The binder covered a largely helical patch of a bacterial DRTGG domain-containing protein, where two helices presented leucine, isoleucine and valine side chains among polar neighbors, beside a charged loop.

Target sequence: MKLYEVIQKLDAEEVIPPKDYEADVKNVCASDLLSDILATDKEEFIILTGLTTPQVIRTAEIVGALAIIIVRGKYLPQEFIGVAQAHNIPIFQTKFPMFESCVKLGDLLDERDKG

Starting sequence of the 72-residue minibinder: SGRAARQARQREAIIEEFIRQYNELRRKGVTFDQVLERVRKKFVNRAEPEVIRMVLGFFKANAEIFAAELNQ

Co-folded model of the target and the binder:
Amino acid sequence: MKLYEVIQKLDAEEVIPPKDYEADVKNVCASDLLSDILATDKEEFIILTGLTTPQVIRTAEIVGALAIIIVRGKYLPQEFIGVAQAHNIPIFQTKFPMFESCVKLGDLLDERDKG
Amino acid sequence: SGRAARQARQREAIIEEFIRQYNELRRKGVTFDQVLERVRKKFVNRAEPEVIRMVLGFFKANAEIFAAELNQ
Repeated sequence: MKLYEVIQKLDAEEVIPPKDYEADVKNVCASDLLSDILATDKEEFIILTGLTTPQVIRTAEIVGALAIIIVRGKYLPQEFIGVAQAHNIPIFQTKFPMFESCVKLGDLLDERDKG
Repeated sequence: SGRAARQARQREAIIEEFIRQYNELRRKGVTFDQVLERVRKKFVNRAEPEVIRMVLGFFKANAEIFAAELNQ
């Protein structure tokens, strides 16, 4: 799936723009645990999380995530945004909670595989 | 790449071992920092020094967050 399709499917608000809206998103790392995200060995993936601490940004950089999508329309602290800008990490926000967001992205992946 | 994939596997292995040891040892009075040192010693000849320093350094710098995650 393409990054712009993910953004549209999740009705996501752009907080920090991506380098490429046409980037291929082959995987999703959906977790509220930094340790789970840090342990991922996926490629061409986004992070889907409710975490809003600056450490999420550093984690995304370490693992090479394409973008972070924050769920539940949570307030984004200034420090979180500032660190994300400094590290050039794309940030989006959706009002949908974690489970519903995962279902929507699962539907999007099925559409591309088509039955 | 092959180097990136190898480093990702090393990162995953170090993290899994830390979580395993911390979950086992925390109830026995072993501290977060003591588990960090145990894991560092285990990996000194099994992973690249830069990967060990990056992962365990990140855990140490954010010990309160990671402990909260693991203590449930």

All structures and binding outcomes here were computer predictions, not measurements.

In the starting design, the binder's first helix lay against target residues L38 to D41. Its third helix ran across target L33, L34, S35 and L38, and also reached Q55, R58 and I62 on the other target helix. Each variant was made from the running best, initially this starting design, and compared with it.

The swap E69→V, in the binder's third helix, was predicted to leave it binding far less tightly. The glutamate had rested against target L33 and L34, hydrogen bonding to the S35 side chain and to the backbone of L34 and S35. Backbone NH groups at the start of a helix are natural partners for a carboxylate. Valine's side chain could accept no such bonds, and the variant could not be placed reliably on the target.

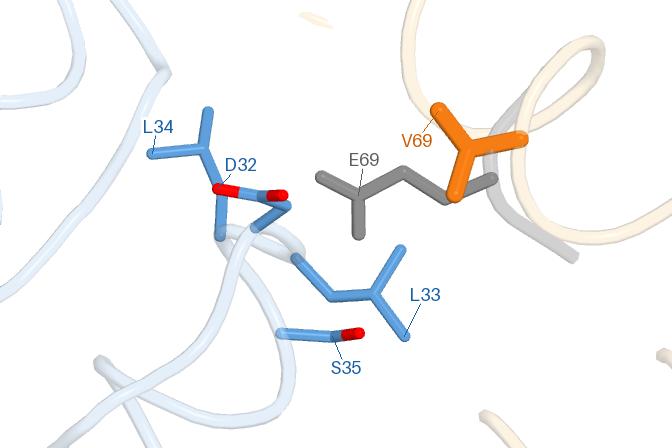
E69→V laid onto the earlier pose near target D32 to S35, with the old side chain gray, the new one orange and target residues blue. Throughout, dashed lines are the polar contacts of just the one model drawn; some don't hold up in repeat predictions, and the text doesn't count them.

Benchmarked against the running best, the N62→D/L70→F variant ranked far lower for predicted binding. In the third helix, N62 had hydrogen bonded to target Q55, while L70 had only grazed target S35. The swaps turned an amide into an acid and added a bulky ring, and no dependable binding arrangement emerged. Their separate effects could not be told apart.

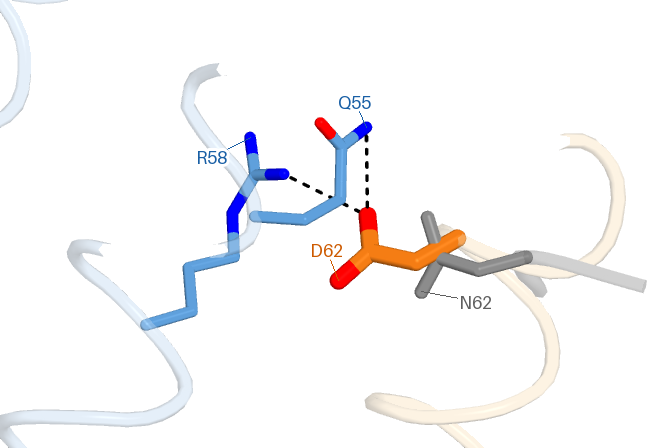
N62→D beside target Q55 and R58.

As far as computed binding went, N62→S alone was strongly detrimental. Serine can form hydrogen bonds, but it is shorter than asparagine and may not have reached target Q55. The binder's placement became uncertain, suggesting that a polar group was not enough without suitable reach and geometry.

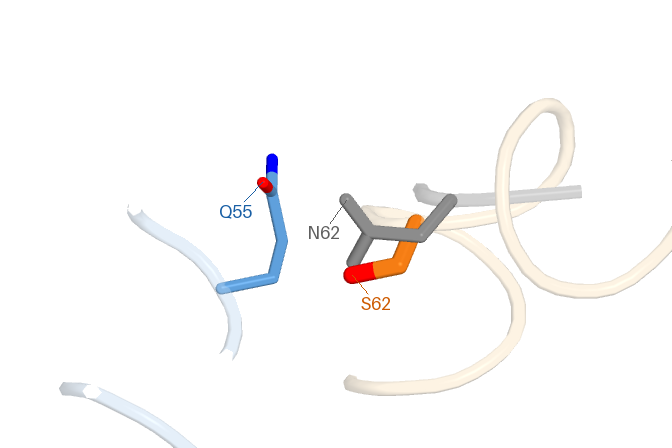
N62→S beside target Q55.

When E12→K was applied to the first helix, predicted binding went up sharply. The glutamate had sat close to target D41, placing two negative charges together. Lysine formed a salt bridge with D41 and lay against both it and A39, while binder R11 gained contact with target V63. Turning repulsion into attraction was the likely cause, and this variant became the running best.

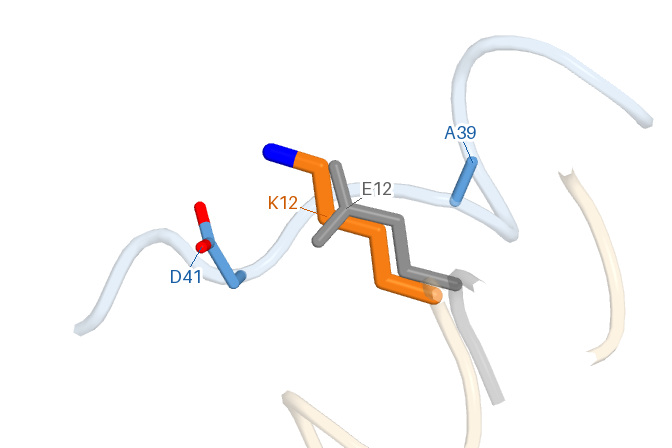
E12→K with target A39 and D41.

With I15→L, the modelled binder appeared to hold the target far less tightly. Both residues touched target L38 and A39 from the first helix, although binder K12 lost its contact with A39. Leucine branches farther from the backbone than isoleucine and may have crowded this spot, but the contacts did not fully explain so large a drop.

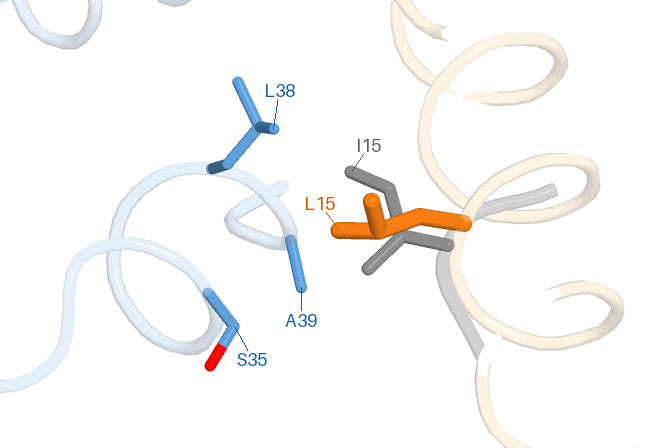
I15→L among target S35, L38 and A39.

The swap I65→E was expected to leave the binder attached less tightly. Isoleucine in the third helix had leaned on target Q55, whereas glutamate scarcely reached it. Binder N62 picked up some packing against Q55, apparently too little to make up for the lost nonpolar surface.

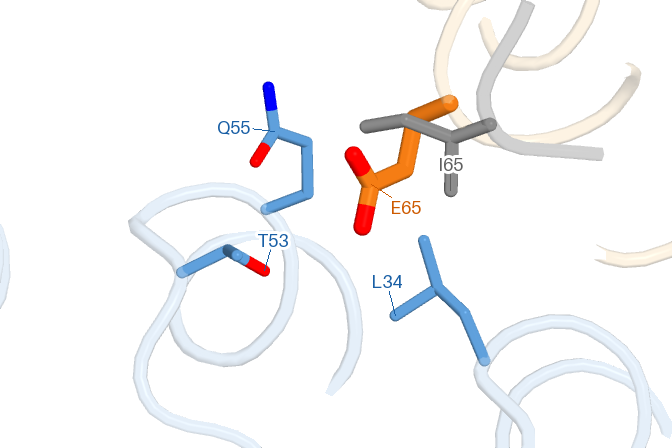
I65→E near target L34, T53 and Q55.

Set against the running best, the F66→V variant ranked far lower for computed binding. The phenylalanine ring had extended from the third helix to cover target L34 and S35, while valine made no lasting contact. It was probably too short to span the gap between the helices.

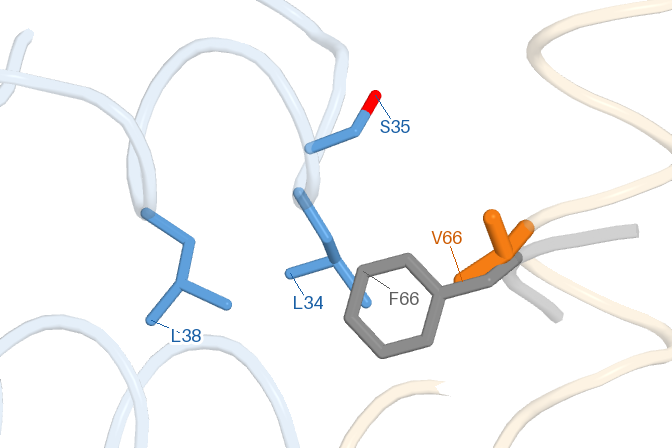
F66→V facing target L34, S35 and L38.

For predicted binding, K12→M was highly detrimental. Methionine still touched target D41 but lost the salt bridge and the contact with A39. Binder A8 also left D41, and R11 traded its hydrogen bonds to the backbone of target L38 and T40 for one to I62. New packing, including binder F66 against target L38, did not compensate. Position 12 seemed to need a polar group able to engage the target loop.

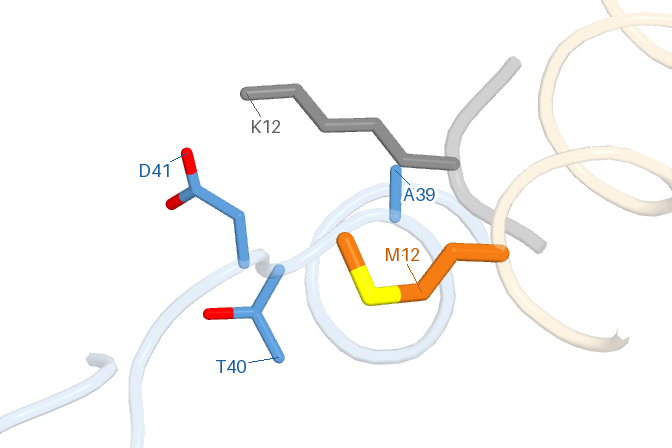
K12→M alongside target A39, T40 and D41.

Once F58→T/F66→N was applied, computed binding fell steeply. On the third helix, F58 had nestled among target L38, R58 and I62, and F66 had covered L34 and S35. With both rings replaced by small polar side chains, no convincing complex was obtained. Lost hydrophobic packing was the likely reason, though each swap's share was unknown.

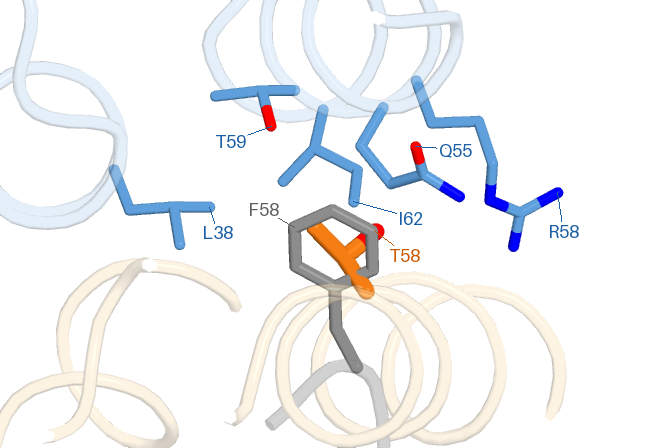
F58→T amid target L38, Q55, R58, T59 and I62.

With A8→L, the binder appeared to bind more tightly in the prediction. Alanine in the first helix had touched target D41, whereas leucine reached V63, a plausible hydrophobic match. Its neighbors rearranged too. Binder R11 gave up its bonds to the backbone of target L38 and T40 for a backbone bond and packing at I62, and K12 now hydrogen bonded to the backbone of target K42. The running best thereafter carried A8→L/E12→K.

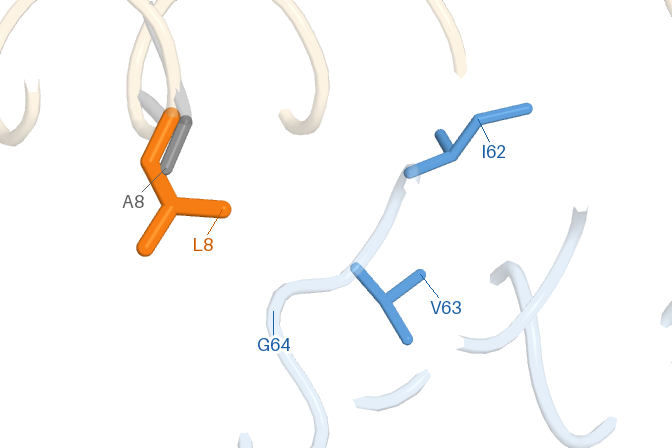
A8→L near target I62, V63 and G64, with the old binder laid onto the new pose.

The swap E16→R was predicted to leave binding about as tight as before. This first-helix glutamate had no persistent target partner, and arginine only brushed target T40 and D41. A complementary charge apparently offered little with such glancing contact, and the swap was not kept.

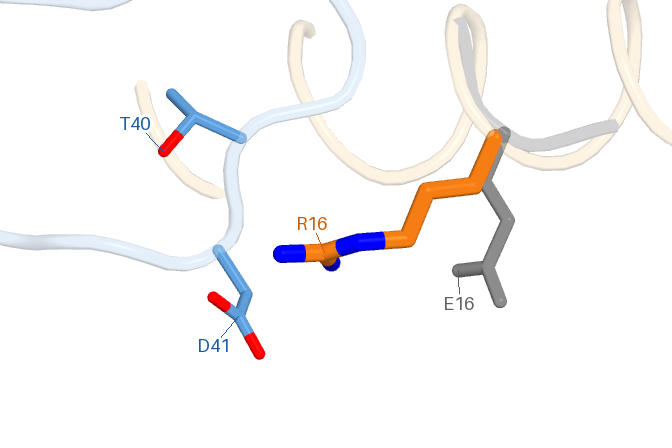
E16→R near target T40 and D41.

Compared with the running best, the L70→Y variant ranked lower for modelled binding. Leucine, near the end of the third helix, by now rested against target S35, and tyrosine did the same. The contacts did not explain the loss.

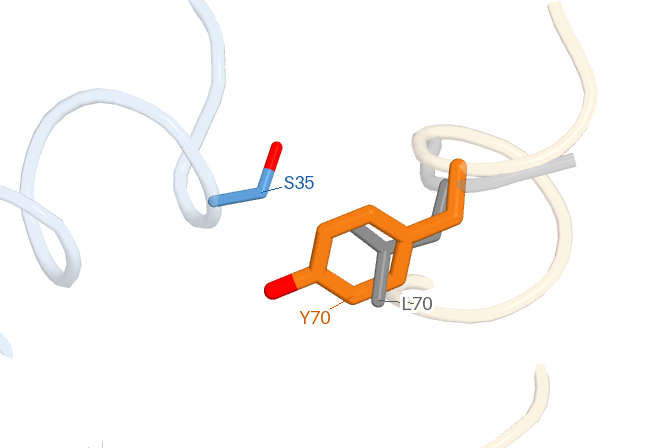
L70→Y next to target S35.

In terms of expected binding, F58→P was severely detrimental. The ring had contacted target L38, Q55, R58 and I62, bridging both target helices, and the proline variant had no trustworthy placement. Proline removed that broad surface and also lacks the backbone NH that a helix uses, so lost packing and distortion of the third helix may both have contributed.

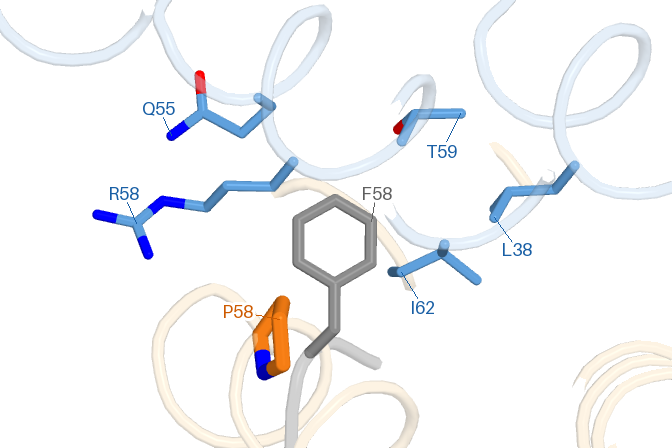
F58→P with target L38, Q55, R58, T59 and I62.

When F58→Y was introduced, predicted binding went down. Tyrosine kept the packing against target L38, R58 and I62, and added hydrogen bonds to T59 and the backbone of Q55. A hydroxyl must shed water to enter an interface, and in this partly hydrophobic site the new bonds may not have repaid that cost.

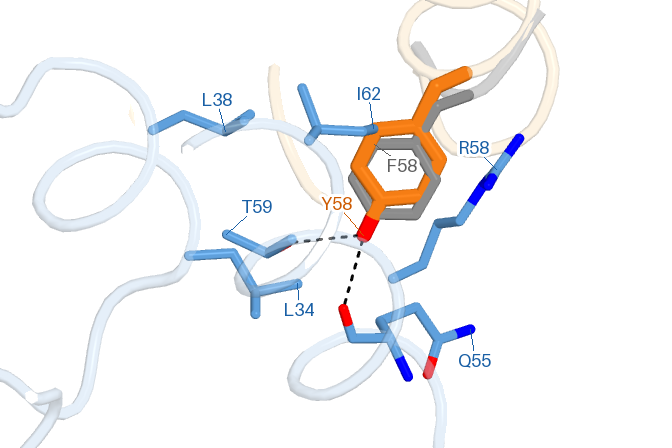
F58→Y among target L34, L38, Q55, R58, T59 and I62.

With K12→Y, the modelled binder appeared to bind about as tightly. Tyrosine preserved lysine's contact with target V63 and its hydrogen bond to the K42 backbone. It also lay against T40 and D41 and bonded to the backbone of D41 and V63, although binder E16 now sat near the like-charged D41. With L8 present, hydrogen bonding to the loop seemed to serve without a positive charge. The running best retained lysine.

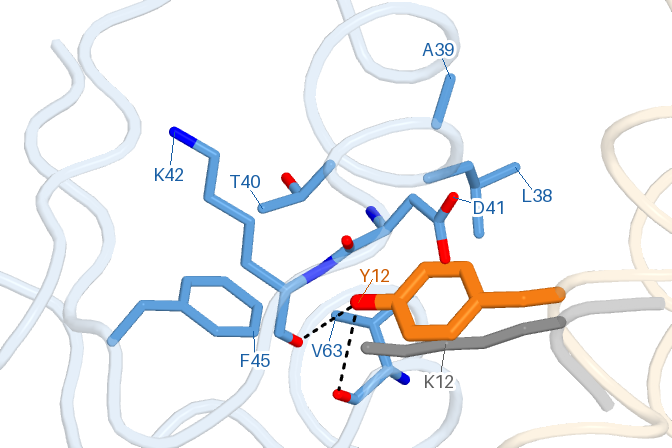
K12→Y with target L38 to K42, F45 and V63.

The pair I15→V/M54→I was expected to leave binding roughly unchanged. Valine in the first helix maintained the contact with target L38. In the third helix, methionine had pressed against target E61 and I62, whereas isoleucine only skimmed R58 and I62. Binder R11 gained a bond to the backbone of target E61. The swaps may each have been tolerated or may have offset one another, and neither was carried forward.

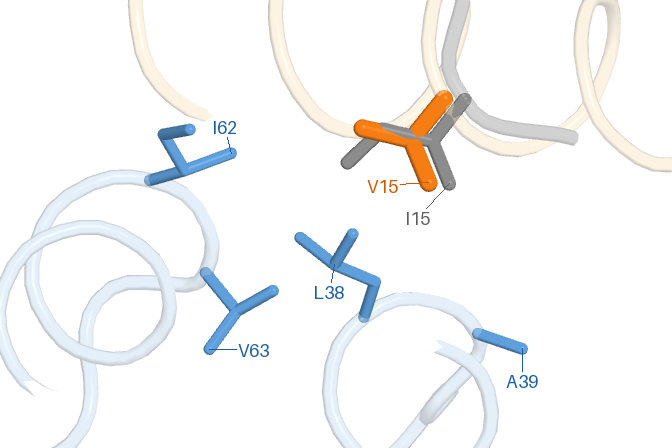
I15→V near target L38, A39, I62 and V63.

Benchmarked against the running best, the L8→H variant ranked far lower for predicted binding. Histidine hydrogen bonded to target E43 in place of leucine's packing against V63. Binder K12 lost its bond to target K42, while R11 and M54 lost packing against target I62 and E61, respectively. The new polar contact seemed a poor trade for the arrangement that leucine had supported.

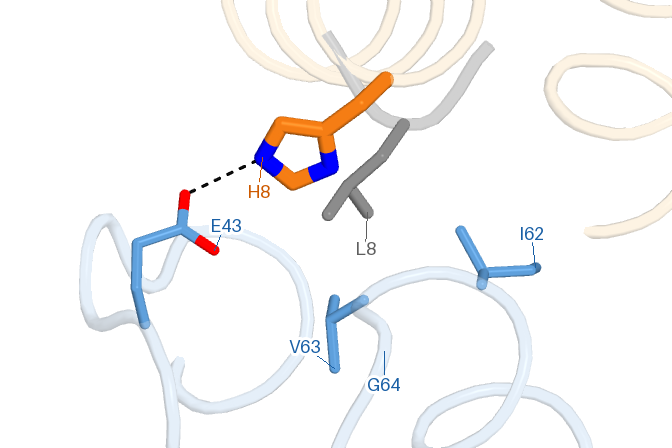
L8→H beside target E43, I62, V63 and G64.

As far as modelled binding went, E69→I was very damaging. Isoleucine still touched target L34 and S35, but the glutamate's hydrogen bonds disappeared. Packing shifted elsewhere too, with binder F58 leaving target L38 and Q55, and L8 leaving V63. Together with the valine variant, this suggested that nonpolar contact could not replace the carboxylate at the start of the target helix.

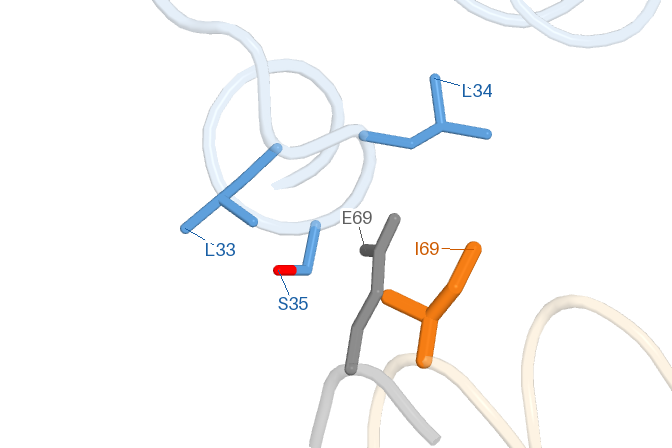
E69→I against target L33, L34 and S35.

When I15→S/F66→L was applied, predicted binding went up. Serine replaced isoleucine's packing against target L38 with a hydrogen bond to that residue's backbone. Leucine at 66 preserved the ring's contacts with target L34, S35 and L38, reaching a surface that valine had missed. Binder R11 gained a bond to the backbone of target E61, I19 reached target S35, and L8 moved from target V63 to G64, while I65 left target Q55. Neither swap was tested alone, so the gain belonged to the pair, and both were kept.

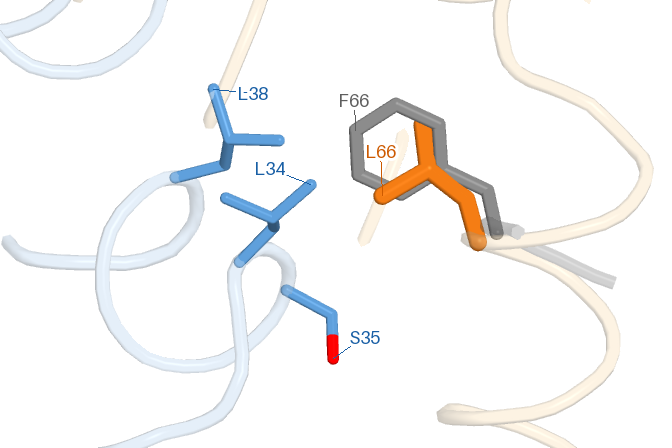
F66→L facing target L34, S35 and L38.

The best design overall carried A8→L/E12→K/I15→S/F66→L. It ranked far above the start for predicted binding, and its interface was modelled with confidence.

Final sequence: SGRAARQLRQRKAISEEFIRQYNELRRKGVTFDQVLERVRKKFVNRAEPEVIRMVLGFFKANAEILAAELNQ

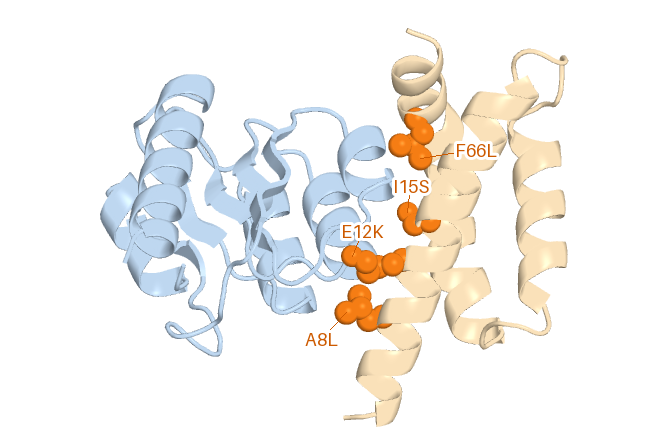
The final complex, with the target pale blue, the binder pale orange and the side chains that differ from the start as orange spheres.

Taken together, the predictions favored a third helix that combined well-placed polar groups with hydrophobic packing. That meant glutamate at binder position 69 to bond with target L34 and S35, asparagine at 62 for target Q55, and phenylalanine at 58 among target L38, R58 and I62. Position 66 called for a nonpolar side chain with the reach of leucine or phenylalanine, while isoleucine at 65 and leucine at 70 outranked the alternatives tried.

On the first helix, they favored leucine at 8 near target V63 and G64, and a long hydrogen-bond donor at 12, either lysine or, alongside L8, tyrosine. Binder R11 bonded to the target backbone but was never varied. Position 15 accepted isoleucine or, in paired swaps, the smaller valine or serine.

The predictions argued against glutamate or methionine at 12, histidine at 8, leucine at 15, serine at 62, valine at 66 and nonpolar residues at 69. At 58, they disfavored both removing the ring and adding a hydroxyl to it.